Student: The target is a polymerase beta nucleotidyltransferase domain-containing protein from unclassified Desulfobacteraceae.

Target sequence: MNISPEKMAAYRRTAHQKWLQTRVEQDKLRENALRVAQHASVLLKETYNAKRVILFGSLARNGIFDWRSDIDLAVEGLDEKKYYRVLADLSYLDISLDIDLVMMEDAPPALLKNILDEGQTL

Starting minibinder: MTKEELYELAQEIIDKFAELIEEALESGDEEKAHELKGKFDVFLELRQSNEEEFNRAVDYFADDLFN

Tutor: All structures and outcomes here are computed, and none has been checked by experiment.

Student: What does the binder swap D15A do in the first round?

Tutor: Predicted affinity is much lower. D15, in the binder's first helix, hydrogen-bonds to the target's Y92 and rests against it. Alanine only grazes target A88 and Y92, and binder Q11 loses its hydrogen bond to the A88 backbone. The carboxylate probably matters as a partner for the tyrosine hydroxyl.

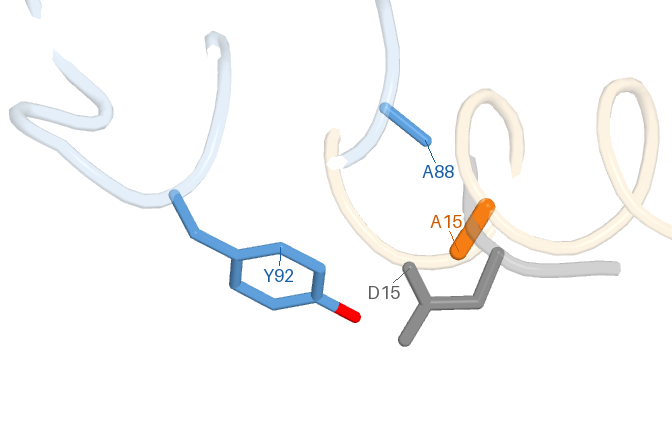
D15A beside target A88 and Y92, with the old side chain gray, the new one orange and target residues blue. Each close-up shows one of several predicted models, with close polar atoms joined by dashes; only those that persist from model to model count as bonds in the text.

Student: And E22D, further along that helix?

Tutor: Predicted affinity is about the same. The shorter acid keeps the salt bridge to target R85, so either length seems to serve. The starting design remains the running best.

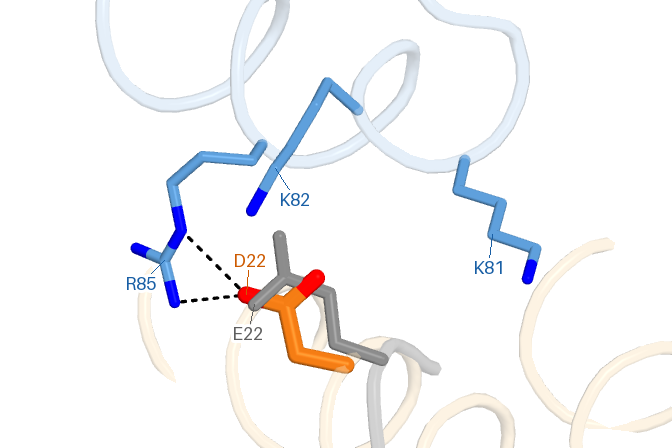
E22D with target K81, K82 and R85.

Student: What about F40L, in the second helix?

Tutor: It is computed to be strongly unfavorable. F40 lies against the target's Y84, and with leucine no reliable binding arrangement emerges. There are no new contacts to interpret, but the broad aromatic ring may supply a fit that leucine cannot.

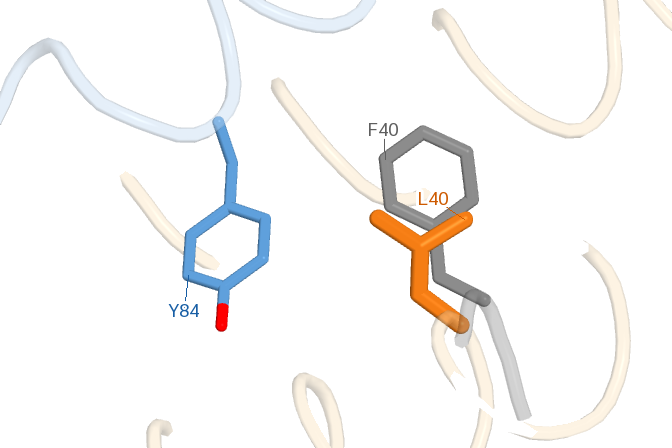
F40L with target Y84.

Student: How does K37E fare?

Tutor: Predicted affinity decreases. Either side chain in this second-helix position leans on target Y84. Binder D41 gains a hydrogen bond to that tyrosine, while binder Q11 loses its bond to target A88. The reversed charge could be responsible, though the contacts don't establish it.

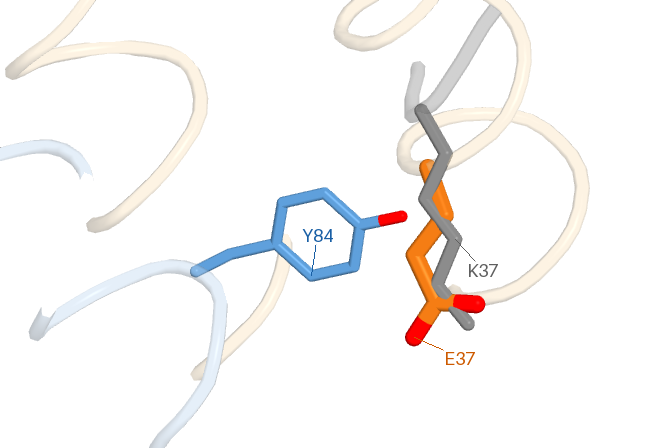
K37E with target Y84.

Student: Back in the first helix, what happens with Q11A?

Tutor: Predicted affinity is lower. The glutamine hydrogen-bonds to the target's S91 and A88 backbone, and nestles against S91 and Y92. Alanine keeps only the Y92 contact, and binder D15 trades its bond to Y92 for a salt bridge with target R85. The long polar side chain appears to organize this patch.

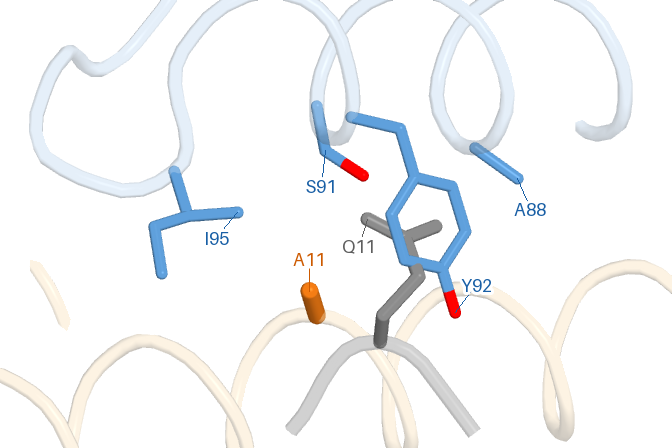
Q11A with target A88, S91, Y92 and I95.

Student: What comes of L25Q?

Tutor: Predicted affinity increases, and this becomes the running best. Leucine, late in the first helix, hardly reaches target K81, whereas glutamine hydrogen-bonds to its backbone. Binder Y7, E22 and D41 also gain contacts with target S96, R85 and Y84, respectively. An amide plausibly suits this edge because it can engage polar backbone atoms.

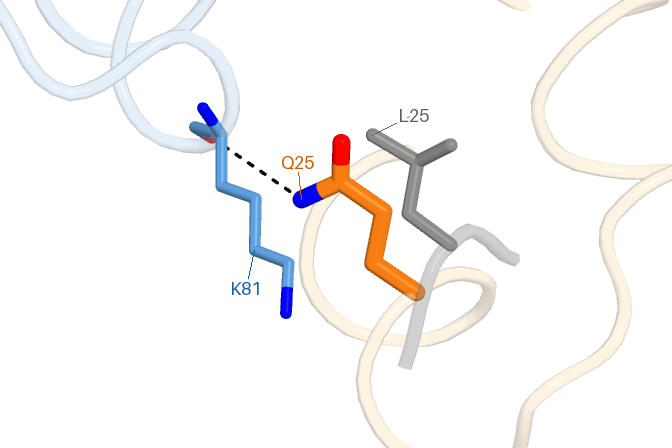
L25Q with target K81.

Student: With Q25 in place, what does I21T do?

Tutor: Predicted affinity decreases sharply. I21 presses on target Y84 from the first helix, and the smaller, more polar threonine scarcely meets it. The ring seems to need substantial nonpolar cover.

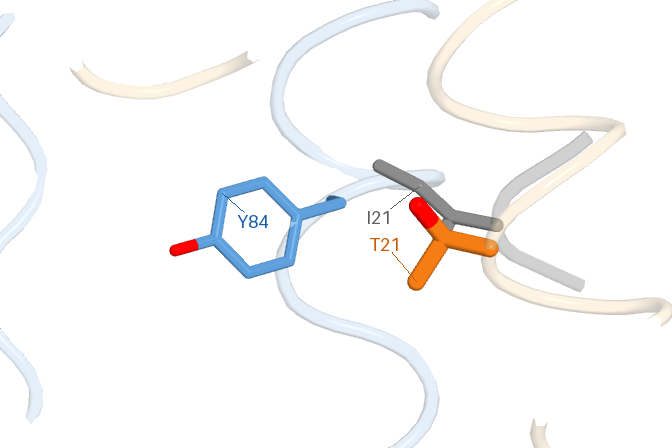
I21T with target Y84.

Student: What about K37F?

Tutor: That is computed to be very unfavorable. Phenylalanine still touches target Y84, but binder D41 loses its packing there, and binder Q25 loses its bond to target K81. Since glutamate also falls short, lysine's flexible chain and positive tip may both matter.

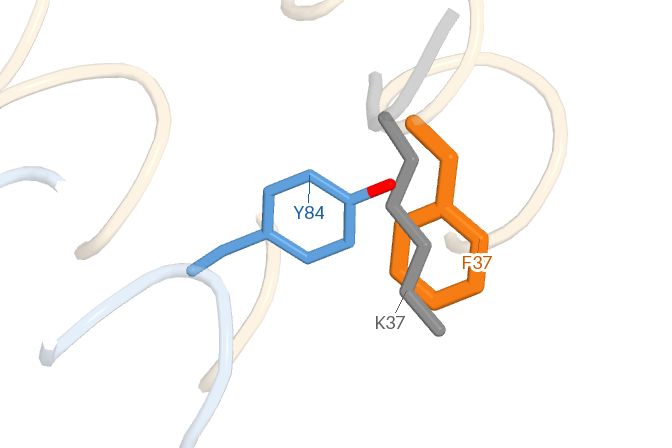
K37F with target Y84.

Student: How does Y7K compare, early in the first helix?

Tutor: Predicted affinity is essentially unchanged, so the running best stays. Tyrosine contacts target I95 and S96, while lysine keeps only I95, presumably through its carbon chain. Binder R47 gains a hydrogen bond to the I95 backbone, perhaps offsetting losses such as the bond from binder Q25 to target K81.

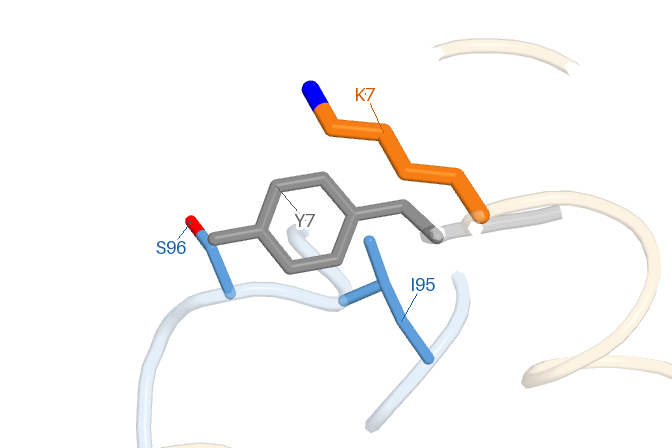
Y7K with target I95 and S96.

Student: And Y7F?

Tutor: Here predicted affinity is lower. Phenylalanine also keeps target I95 and loses S96, and binder Q11 loses its bond to target A88. Lysine gives up S96 without penalty, so that loss is not enough to explain it. The position may prefer a polar tip.

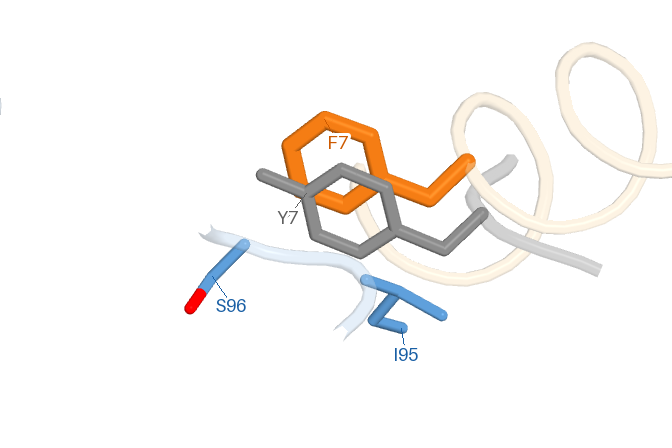
Y7F with target I95 and S96.

Student: What does L46S do in the second helix?

Tutor: Predicted affinity is higher, and the running best now carries L25Q+L46S. Neither leucine nor serine makes steady contact with the target, so the effect looks indirect. Binder I14 gains packing against target S91 and I95, and binder R47 hydrogen-bonds to the I95 backbone. Meanwhile, the bonds from binder Q25 and D41 disappear, as does the binder's Y7 contact with target S96. The helices may settle a little differently.

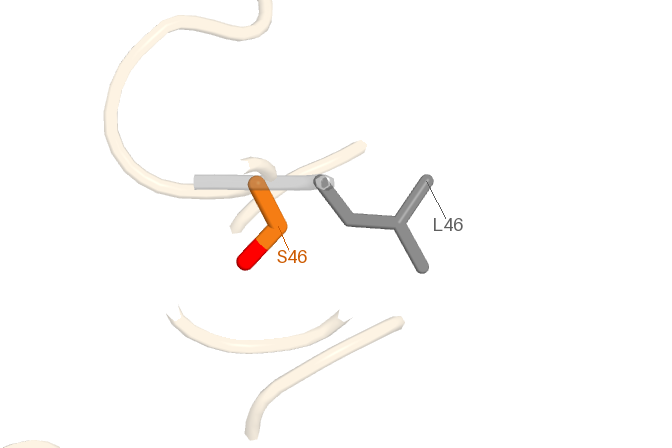
L46S, with no target residue near enough to be drawn.

Student: What does D15A do on this background?

Tutor: Again, predicted affinity is far lower. The hydrogen bond to target Y92 vanishes, and binder Q11, I14 and A18 all lose contacts along the same helix. A new salt bridge from binder E22 to target K82 does not appear to compensate.

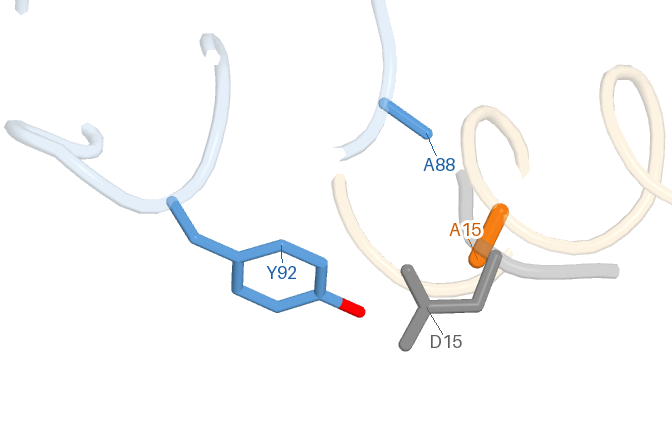
D15A with target A88 and Y92.

Student: And E22D here?

Tutor: Predicted affinity holds roughly steady. Aspartate gives up packing against target R85 but retains the salt bridge, suggesting that charge counts for more than length. Binder Q25 regains its bond to target K81 with no clear benefit, and E22 stays.

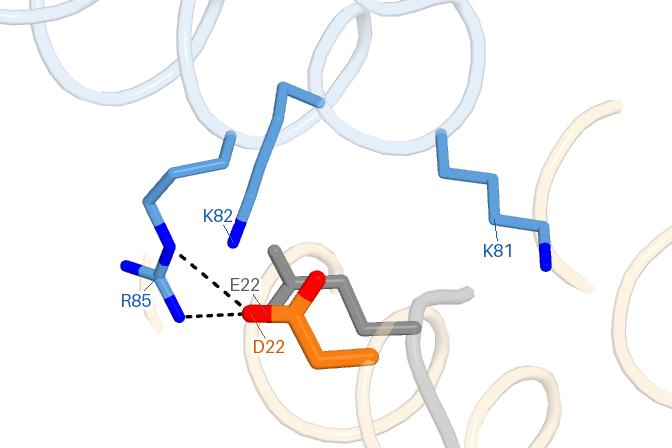
E22D with target K81, K82 and R85.

Student: What happens with A18E?

Tutor: It is computed to be highly unfavorable. A18, midway along the first helix, sits against target R85. An acid might seem a natural partner for arginine, yet the variant yields no dependable complex. Glutamate is probably too large for the space, and nearby target D89 might repel it.

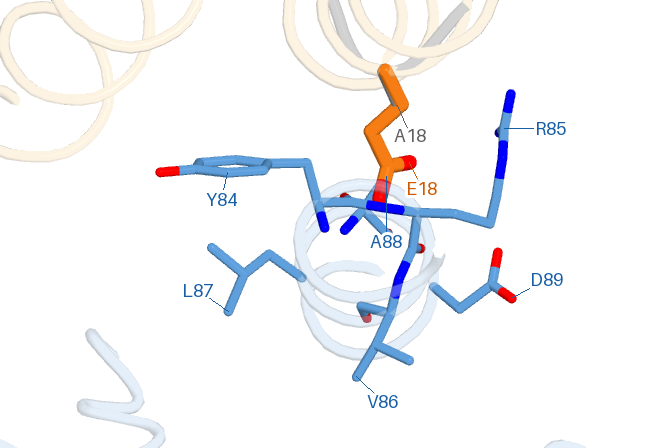
A18E laid onto the earlier design's pose, with target Y84, R85, A88 and D89 among the residues drawn.

Student: What about I14K, one turn earlier?

Tutor: Predicted affinity decreases. Isoleucine fits against target A88, S91 and I95, while lysine retains only A88. Binder R47 loses its bond to the I95 backbone, and binder D15 pairs with target R85 but comes close to the like-charged D89. This largely nonpolar patch seems to prefer a branched hydrophobic side chain.

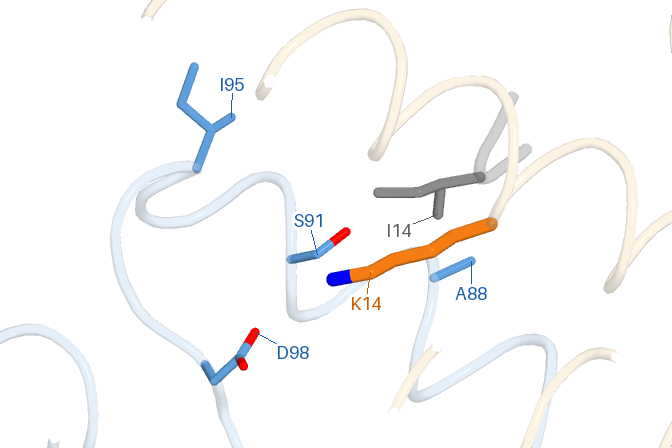
I14K with target A88, S91, I95 and D98.

Student: How does Q11G turn out?

Tutor: Predicted affinity is much lower. Glycine's backbone hydrogen-bonds to target Y92, but the glutamine's bonds to target A88 and S91 are gone, and binder I14 slips off target I95. As with alanine, the missing amide is a likely cause, and glycine may also loosen the helix.

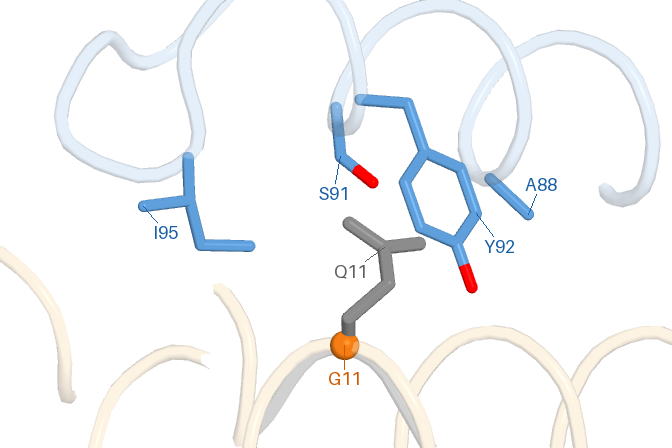
Q11G with target A88, S91, Y92 and I95.

Student: And D41F, in the second helix?

Tutor: Predicted affinity stays about level, so D41 remains. Aspartate only brushes target Y84, whereas phenylalanine lies against both Y84 and L87. Binder F40 also reaches L87, but binder A18 loses contact with target R85. The gains and the loss may cancel.

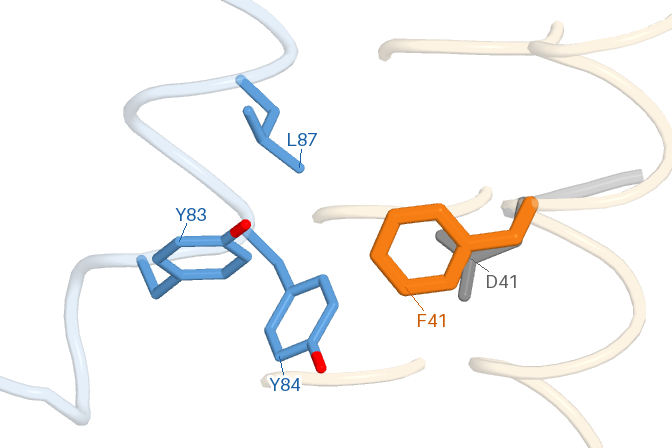
D41F with target Y83, Y84 and L87.

Student: Which design is best overall?

Tutor: The one with L25Q+L46S. Its predicted affinity is far higher than that of the start, and its interface is modelled with confidence.

Final sequence: MTKEELYELAQEIIDKFAELIEEAQESGDEEKAHELKGKFDVFLESRQSNEEEFNRAVDYFADDLFN

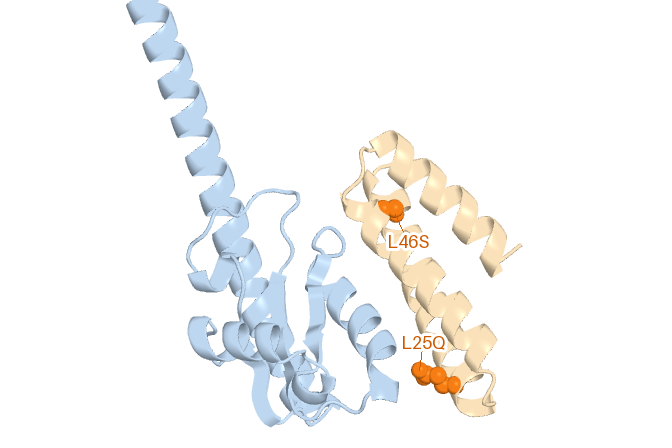
The whole final complex, with the target pale blue, the binder pale orange and the side chains that differ from the start as orange spheres.

Student: So what does this target want from a binder?

Tutor: The predictions favor close cover of target Y84 by the binder's hydrophobic I21, aromatic F40 and flexible K37. Along the first helix, they favor Q11's amide for target A88 and S91, hydrophobic I14 for A88 and I95, and D15's carboxylate for Y92. Target R85 suits a small A18 and either acid at position 22. Binder R47 and Q48 hydrogen-bond to the target backbone from I95 to L97, and R47 pairs with target D98, though neither binder position is varied.

Glutamine at 25 and serine at 46 are favored over leucine, although neither holds a steady target contact in the final model. Position 7 accepts tyrosine or lysine, and position 41 aspartate or phenylalanine. The predictions argue against trimming Q11, D15, I21 or F40, and against lysine at 14, glutamate at 18 or 37, and phenylalanine at 7 or 37.